The target is a bacterial BrnT family toxin: MHFTWDERKNALNKAKHGIRFETALLAFDDPLHLSRLERVVGGEERWQTLGSAGGVVLILVAHTYRDHAGQESVRIISARKATAHERKLYEQG

Our starting nanobody, numbered sequentially like the target, is: QVQLQESGGGLVQAGGSLRLSCTTSGFTSGNPAMSWFRQAPGEEREFVGAIRRRGGSTDYADSVKGRFTISRDNAKNTFYLQMNSLKTEDTAVYYCAKAKWGVALYRVSDIDYWGQGTQVTVSS

Folding the sequences together gives this model.
């Protein structure tokens, strides 16, 4: 799985939410992460992934998904700390 | 898009065994919760069993408990339903199912993604 992002958006996300996208991609290593298709915009799949970054903080990552001939790619759009409601969802089994 | 595909259905004698597979495609990650449902002719879809995210714990309908076993192979994005000691009342179309966020759900109304179904026919 290949991760990409816009570096200007990465800097803005750090300023707004205190999270760099390099940290956000760690949520995808969480075996308990949850993902949901939010919408399709202009033929692009937009997803939300709820996962623990390094076992320290639970984050919600907004991202795309594409599969090019079996090669999966994810573009990170934004990342923020999970809400209390999202933590309850993550804790369900 | 999330897609689910069942396979492994067929005709089997009562007392026999059958293993169903459900392969997932599209973006799926982590250890998702998944459910199996079945639908007999003229009946509504009913819960068969589920496997949870945490620890891979499983739940089963009383009618199949002790006879059916759900397992998961995350490397293959595949879930299994091992059906043993089959009875004629187990005859149905079997569906794998997934809810939003991938948490285990026991009701048809909570399911967002269904497979196409695979027929299991148990003859006496």
């Amino acid at each position: 799985m290949h991760f990409t992002w816009d570096e200007r958006k990465n800097a803005l996300n750090k300023a707004k939410h205190g999270i760099r996208f390099e940290t956000a991609l760690l949520a995808f290593d969480d075996p308990l992460h949850l993902s949901r298709l939010e919408r399709v915009v202009g033929g692009e799949e937009r997803w939300q992934t709820l996962g623990s970054a390094g076992g320290v903080v639970l984050i919600l990552v907004a991202h795309t998904y594409r599969d090019h001939a079996g090669q999966e790619s994810v573009r990170i759009i934004s990342a923020r700390k999970a809400t209390a409601h999202e933590r309850k969802l993550y804790e369900q089994g | 898009q999330v897609q689910l595909q069942e396979s492994g259905g067929g005709l089997v004698q009562a007392g026999g065994s059958l293993r169903l597979s459900c392969t997932t495609s599209g973006f799926t990650s982590g250890n998702p919760a998944m459910s199996w449902f079945r639908q007999a002719p003229g009946e509504e879809r009913e819960f068969v069993g589920a496997i949870r995210r945490r620890g891979g714990s499983t739940d089963y309908a009383d009618s199949v408990k002790g006879r059916f076993t759900i397992s998961r192979d995350n490397a293959k994005n595949t879930f299994y339903l091992q059906m043993n000691s089959l009875k004629t009342e187990d005859t149905a179309v079997y569906y794998c199912a997934k809810a939003k966020w991938g948490v285990a759900l026991y009701r048809v109304s909570d399911i967002d993604y269904w497979g196409q179904g695979t027929q299991v026919t148990v003859s006496s």

Structures and binding effects alike are computed by a model, not measured.

## Step 1: Position 104

The predicted interface for Ala104→Ile is worse than that of the baseline, our best design so far, which here is the starting nanobody. Ala104, in the binder's CDR3 loop, has no stable contact with the target, and the model cannot place the variant reliably, so contacts don't explain the drop. We keep alanine.

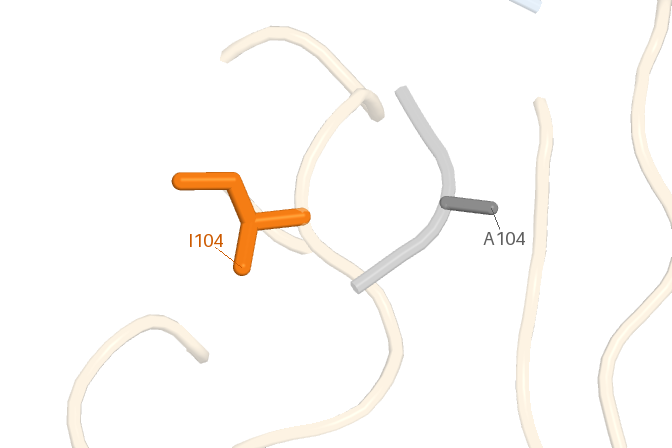
Ala104→Ile overlaid on the baseline pose, old side chain gray and new orange, with no target residue (blue when present) near enough to draw. These views use one predicted model apiece and draw its polar contacts as dashes; the description keeps to bonds found in a majority of the models.

## Step 2: Position 100

Next we assess Lys100→Glu, and its predicted binding is stronger than the baseline's. Before and after, this CDR3 side chain lies against the target's Arg36. Think about the charges: lysine puts one positive group beside another, whereas glutamate offers a negative one. That probably accounts for the gain, and Glu100 joins the baseline.

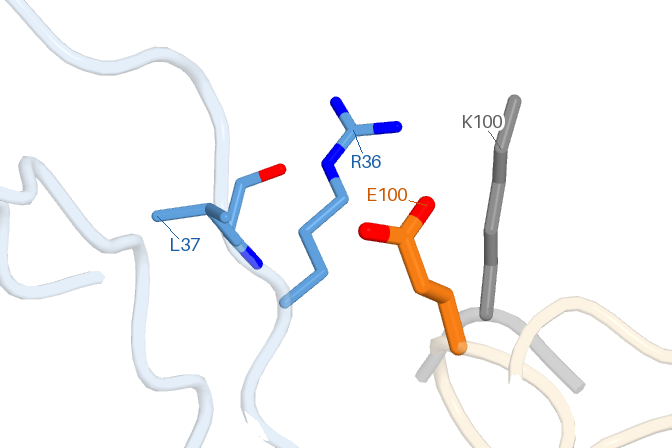
Lys100→Glu beside target Arg36 and Leu37.

## Step 3: Positions 27, 99 and 104

If we make Phe27→Met, Ala99→Asn and Ala104→Ile, the nanobody is expected to bind about as strongly. In CDR1, flexible, nonpolar methionine fills the same largely aromatic pocket as phenylalanine: target Met1, Phe28, Ser35, Trp47, His63 and Tyr65. In CDR3, Ile104 reaches target Gly93, while position 99 still has no lasting contact. Individual effects could be small or could cancel. The baseline stays.

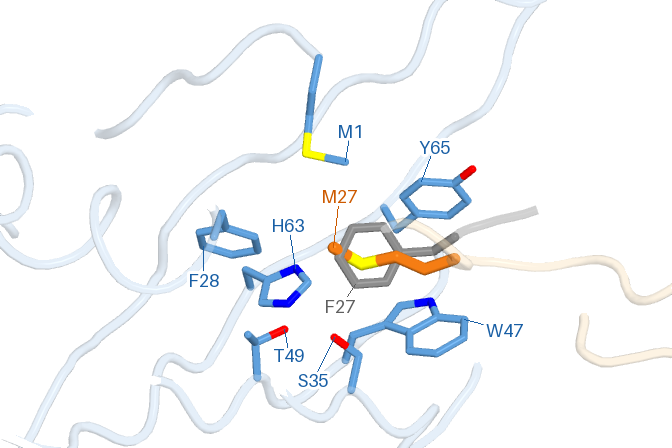
Phe27→Met among target residues including Phe28, Trp47, His63 and Tyr65.

## Step 4: Positions 52, 54 and 102

For Arg52→Tyr, Arg54→Gly and Gly102→Tyr, the model predicts severely impaired binding. In the baseline, both CDR2 arginines rest on the target's last residue, Gly93. Arg54 also touches target Leu32 and hydrogen-bonds to the backbone of Tyr90 and Glu91, a reach glycine cannot match. But with three mutations and no dependable pose, we can't apportion blame. We keep none.

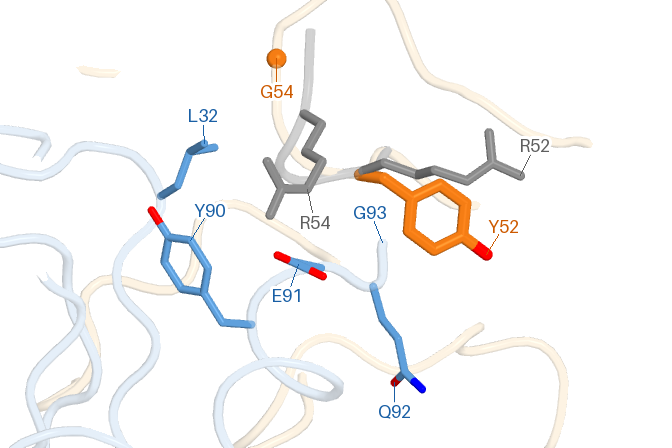
Arg54→Gly and Arg52→Tyr overlaid on the baseline pose, near target Leu32 and Tyr90 through Gly93.

## Step 5: Positions 27, 29 and 101

The binder bearing Phe27→Met, Ser29→Tyr and Trp101→Ser is predicted to stick far worse than the baseline, so we discard it. Its placement is uncertain, but look at what it gives up. Trp101 spreads its rings over target Leu34, Ser35, Arg36, Leu50 and Leu89, a surface little serine cannot cover. That is my main suspect, although a bulky tyrosine might also crowd target His33, which Ser29 only grazes.

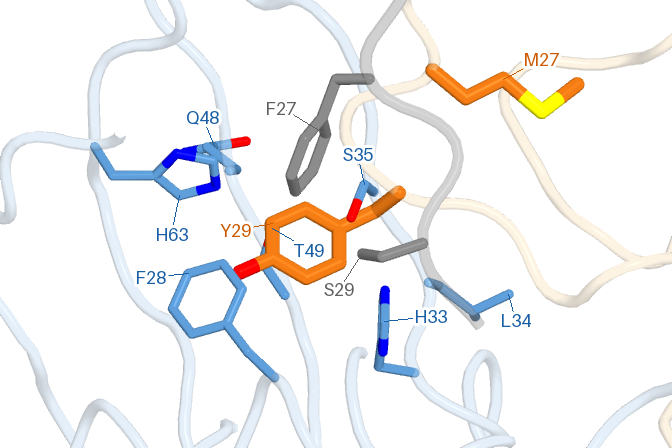
Phe27→Met and Ser29→Tyr overlaid on the baseline pose, with target Phe28, His33, Ser35 and His63.

## Step 6: Positions 29, 52 and 53

The computed interface for Ser29→Asp, Arg52→Asn and Arg53→Trp is far worse than the baseline's. The binder's Arg53 normally hydrogen-bonds to the target backbone at Leu32, Tyr90 and Gln92. Tryptophan, with a single side-chain donor, is unlikely to reproduce that network. No convincing pose emerges, and the other mutations may contribute too. All three are dropped.

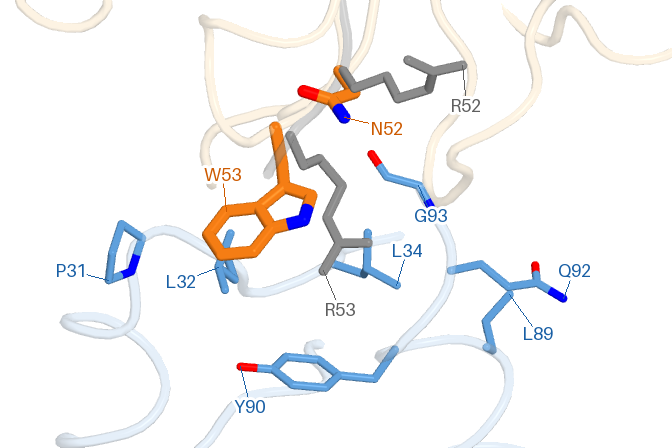
Arg53→Trp and Arg52→Asn overlaid on the baseline pose, near target Leu32, Leu34, Tyr90, Gln92 and Gly93.

## Step 7: Positions 53, 54 and 100

Now we assess Arg53→His, Arg54→Asn and Glu100→Asp, and modelled binding is much weaker. Every side chain gets shorter. The CDR2 pair may no longer reach the backbone of the target's tail, and aspartate may meet target Arg36 less comfortably. That is inference, since the model can't settle on a pose. The baseline stands.

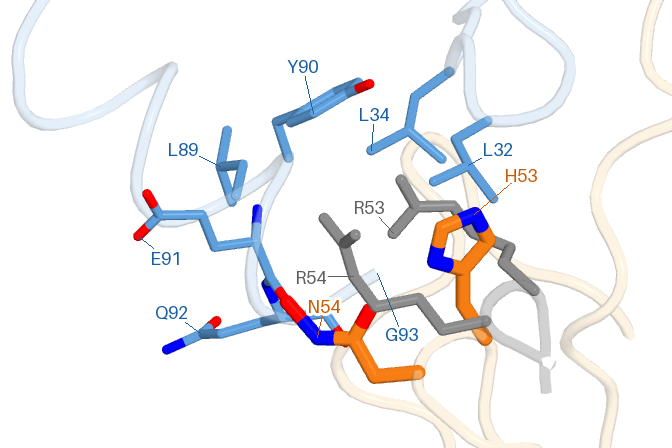
Arg53→His and Arg54→Asn with target Leu32, Leu34 and Leu89 through Gly93.

## Step 8: Position 54

If we make Arg54→Phe alone, the nanobody is expected to bind far less strongly. We get no trustworthy pose, but phenylalanine has neither the charge to complement target Glu91 nor the side-chain donors to bond with the nearby backbone. A hydrophobic partner for target Leu32 is apparently not enough. Arginine stays.

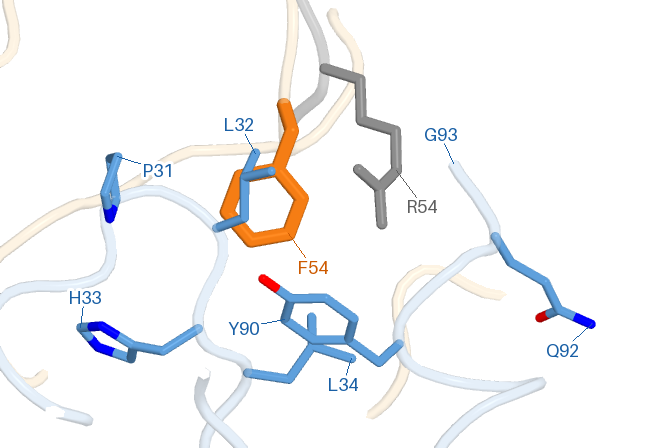
Arg54→Phe overlaid on the baseline pose, near target Leu32, Tyr90, Gln92 and Gly93.

## Step 9: Position 103

For Val103→Pro, the model predicts impaired binding. This CDR3 valine only brushes target Leu89 and Gln92. Proline actually settles against Gln92, and the binder's Trp101 picks up target Leu60, so contacts don't explain the loss. Perhaps proline's ring constrains the loop unfavorably. We keep valine.

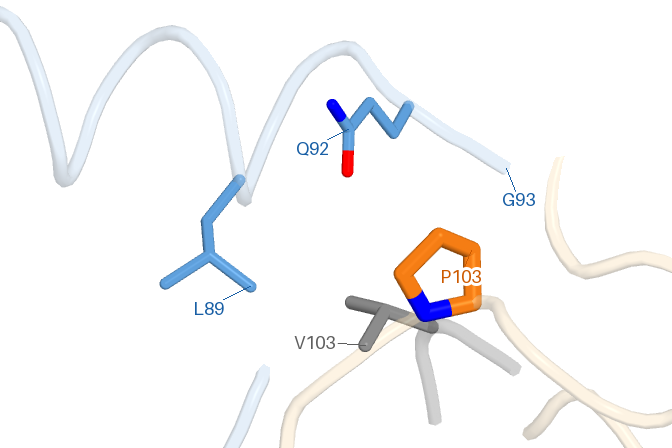
Val103→Pro beside target Leu89, Gln92 and Gly93.

## Step 10: Positions 27, 52 and 53

The binder bearing Phe27→Ile, Arg52→Asp and Arg53→Val is predicted to hold on far worse than the baseline. The model cannot position it with confidence. Valine lacks Arg53's hydrogen-bonding tip, aspartate brings negative charge toward the target's C-terminus, and branched isoleucine may fit the aromatic pocket poorly. Any of these could matter, and none is kept.

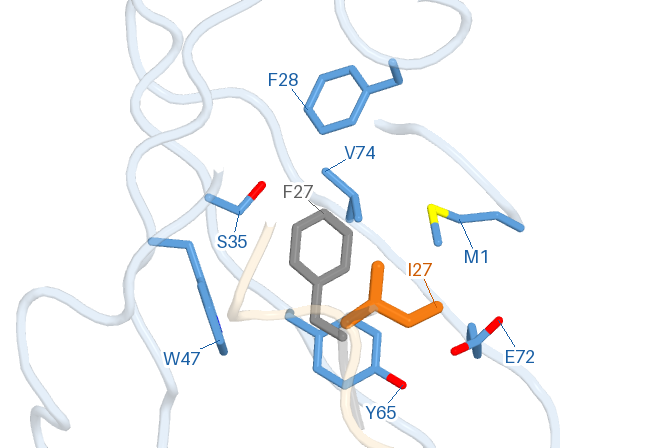
Phe27→Ile overlaid on the baseline pose, among target Met1, Phe28, Ser35, Trp47 and Tyr65.

## Step 11: Position 53

The predicted interface for Arg53→Thr is worse than the baseline's. Here we see this position in isolation. Threonine still touches target Leu34, but the hydrogen bonds to Leu32, Tyr90, Gln92 and Gly93 disappear. The binder's Asn31 and Arg52 also let go of target Pro31 and Gly93, respectively. Arginine seems to fasten this whole edge, so we retain it.

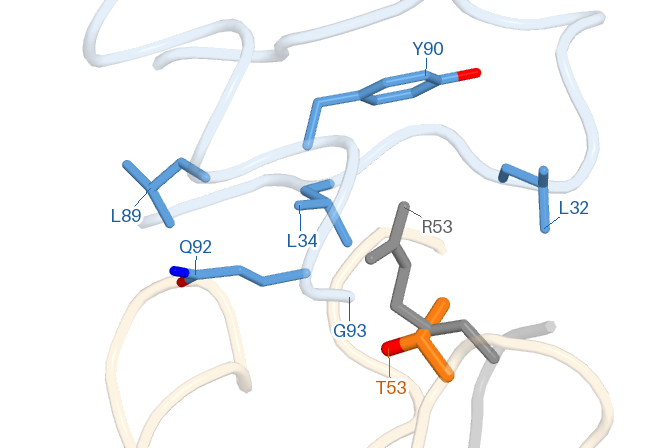
Arg53→Thr with target Leu32, Leu34, Tyr90, Gln92 and Gly93.

## Step 12: Positions 27, 104 and 105

This time we assess Phe27→Met, Ala104→Ile and Leu105→Ser, and computed binding is stronger than the baseline's. Met27 nestles against target Phe28, Trp47, His63 and Tyr65. At the target's tail, Gly93 gains packing from binder Ile104 and Arg53, and Gln92 from binder Val103, although binder Asn31 releases target Pro31.

Position 105 has no persistent contact either way. Ile104 fared worse alone in step 1, so context may matter, and no single mutation gets the credit. All three enter the baseline.

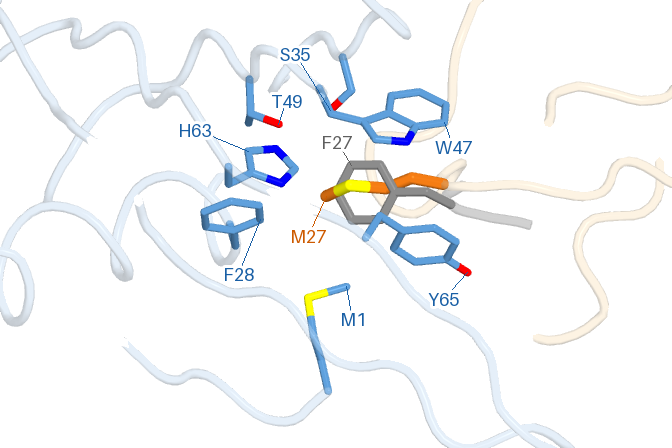
Phe27→Met surrounded by target residues including Phe28, Trp47, His63 and Tyr65.

## Step 13: Position 54

If we apply Arg54→Phe to this new baseline, it is expected to bind far less strongly. Arg54's only steady contact is now with target Leu32, which you might think phenylalanine could supply. Yet again there is no reliable pose, suggesting that charge or flexibility matters beyond that contact. We leave arginine in place.

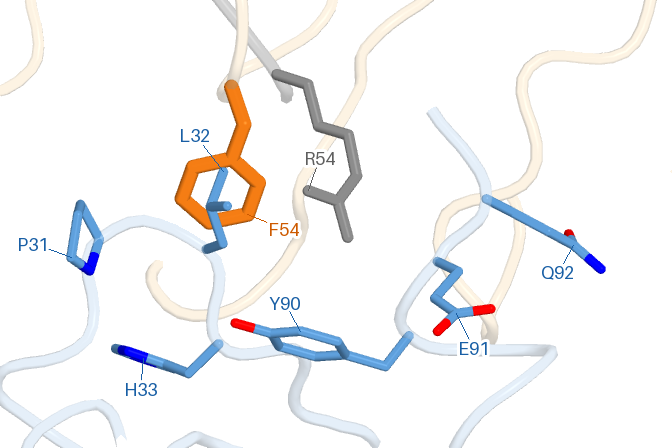
Arg54→Phe overlaid on the baseline pose, near target Leu32, Tyr90, Glu91 and Gln92.

## Step 14: Position 99

For Ala99→Asn, the model predicts improved binding. Neither residue makes sustained contact with the target, so the contacts offer no explanation. Asparagine might support the shape of CDR3 from its base. It was part of the neutral combination in step 3, but here it is isolated and earns the credit. We carry it forward.

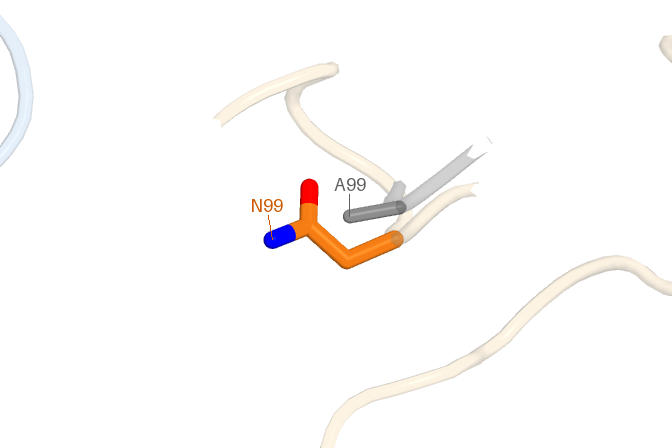
Ala99→Asn, with no target residue near enough to draw.

## Step 15: Position 53

The binder bearing Arg53→Ile is predicted to stick worse than the baseline. Isoleucine lies against target Gly93 and bonds to it backbone to backbone, but arginine's hydrogen bonds to target Leu32, Tyr90 and Gln92 are gone. The binder's Ile104 also loses its backbone bond to that glycine. As with threonine, a short, branched side chain seems unable to span the site. Arg53 stays.

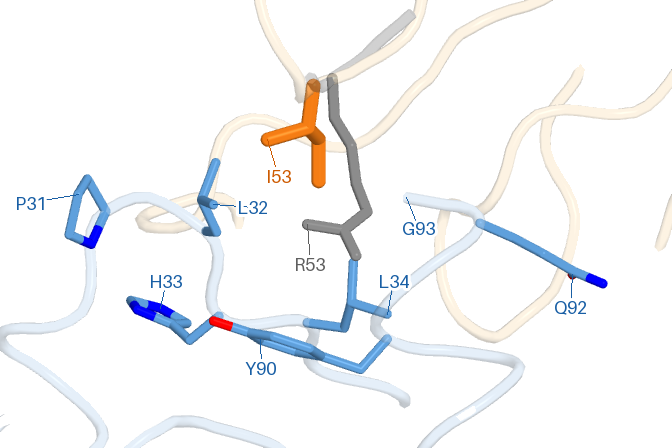
Arg53→Ile near target Leu32, Leu34, Tyr90, Gln92 and Gly93.

## Step 16: Position 54

The modelled interface for Arg54→Lys is about equal to the baseline's. Lysine keeps the contact with target Leu32, leans on Glu91, and hydrogen-bonds to the backbone of Tyr90 and Glu91. Set beside phenylalanine, this suggests that a long, flexible, positive side chain is what counts. With no clear gain, the baseline is unchanged.

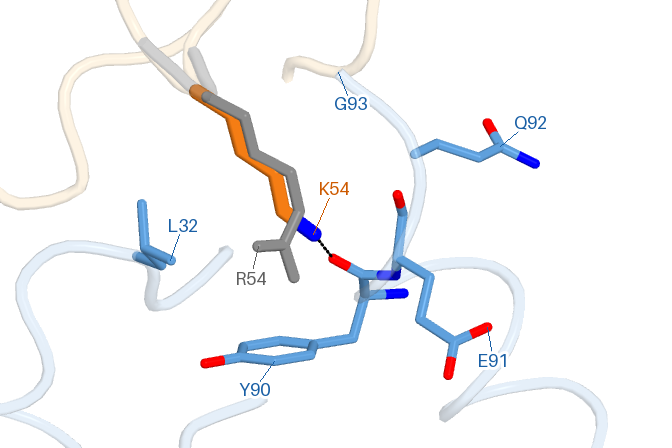
Arg54→Lys with target Leu32 and Tyr90 through Gly93.

## Step 17: Position 54

We now assess Arg54→Gly by itself, and its predicted binding is much weaker. Glycine hardly reaches target Leu32, and the change extends into CDR1. Met27 loses its packing against target Phe28, His63 and Tyr65. New hydrogen bonds, from its backbone to Tyr65 and from binder Thr28 to target His33 and Ser35, apparently don't compensate. Arg54 may help seat the whole binder, and we keep it.

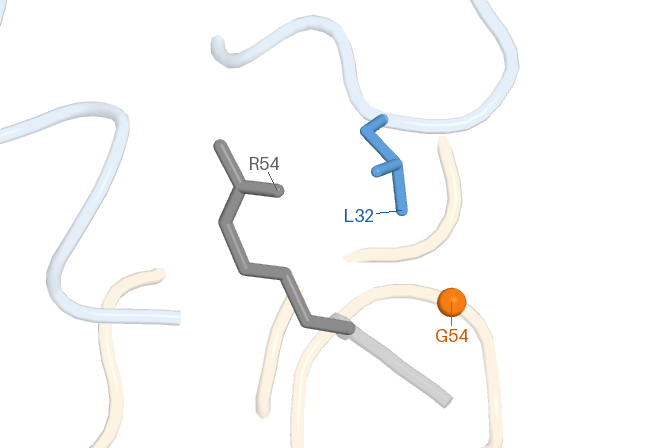
Arg54→Gly beside target Leu32, with the baseline binder overlaid on the new pose.

## Step 18: Position 113

If we introduce Tyr113→Ala, the nanobody is expected to bind less strongly. This tyrosine, at the end of CDR3, only skims target Leu37. With alanine that touch goes, framework Val2 loses target Trp47, and binder Ser29 shifts from target His33 to Leu34 and Ser35. The ring may therefore brace other contact residues. Tyrosine remains.

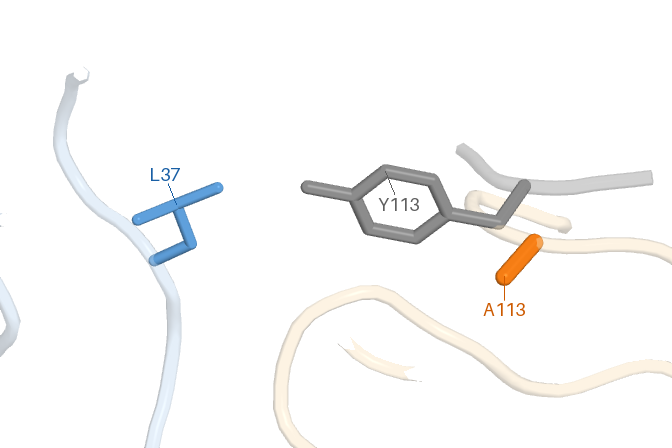
Tyr113→Ala beside target Leu37.

## Step 19: Position 102

For Gly102→Asn, the model predicts greatly impaired binding. A faint contact with target Leu34 gives way to a faint one with Ser35, too little to explain such a drop. Possibly CDR3 needs glycine's small size or backbone freedom next to Trp101. We keep glycine.

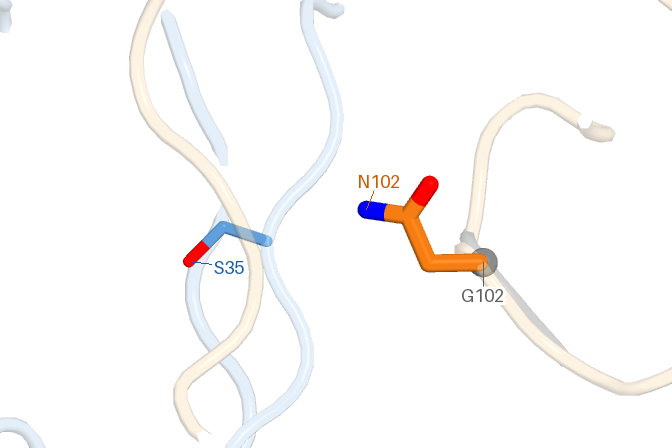
Gly102→Asn beside target Ser35.

## The resulting design

Our best design is the baseline from step 14, carrying Phe27→Met, Ala99→Asn, Lys100→Glu, Ala104→Ile and Leu105→Ser. Its predicted binding is far better than the starting nanobody's, and the model is confident in its interface.

Here is its sequence: QVQLQESGGGLVQAGGSLRLSCTTSGMTSGNPAMSWFRQAPGEEREFVGAIRRRGGSTDYADSVKGRFTISRDNAKNTFYLQMNSLKTEDTAVYYCAKNEWGVISYRVSDIDYWGQGTQVTVSS

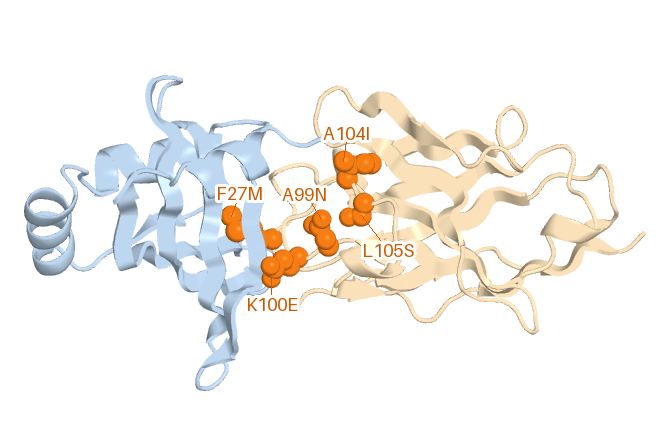
The final complex, target pale blue and binder pale orange, with side chains that differ from the start as orange spheres.

So what does this target want? The predictions favor two hydrophobic anchors: methionine or phenylalanine at binder position 27, in the pocket around target Trp47 and Tyr65, and Trp101 across target Leu34 and Leu89. They favor glutamate at 100, which in the final model forms a salt bridge with target Arg36. Toward the target's tail, they favor long, positive hydrogen-bond donors in CDR2: arginine at 53, and arginine or lysine at 54.

In supporting roles, they favor the binder's Asn99, Gly102, Val103 and Tyr113, with Ile104 and Ser105 supported only as a set with Met27. They argue against short side chains at 53, phenylalanine or glycine at 54, lysine at 100, proline at 103 and, probably, shrinking Trp101. And they caution us against assuming that a residue with little target contact is free to change.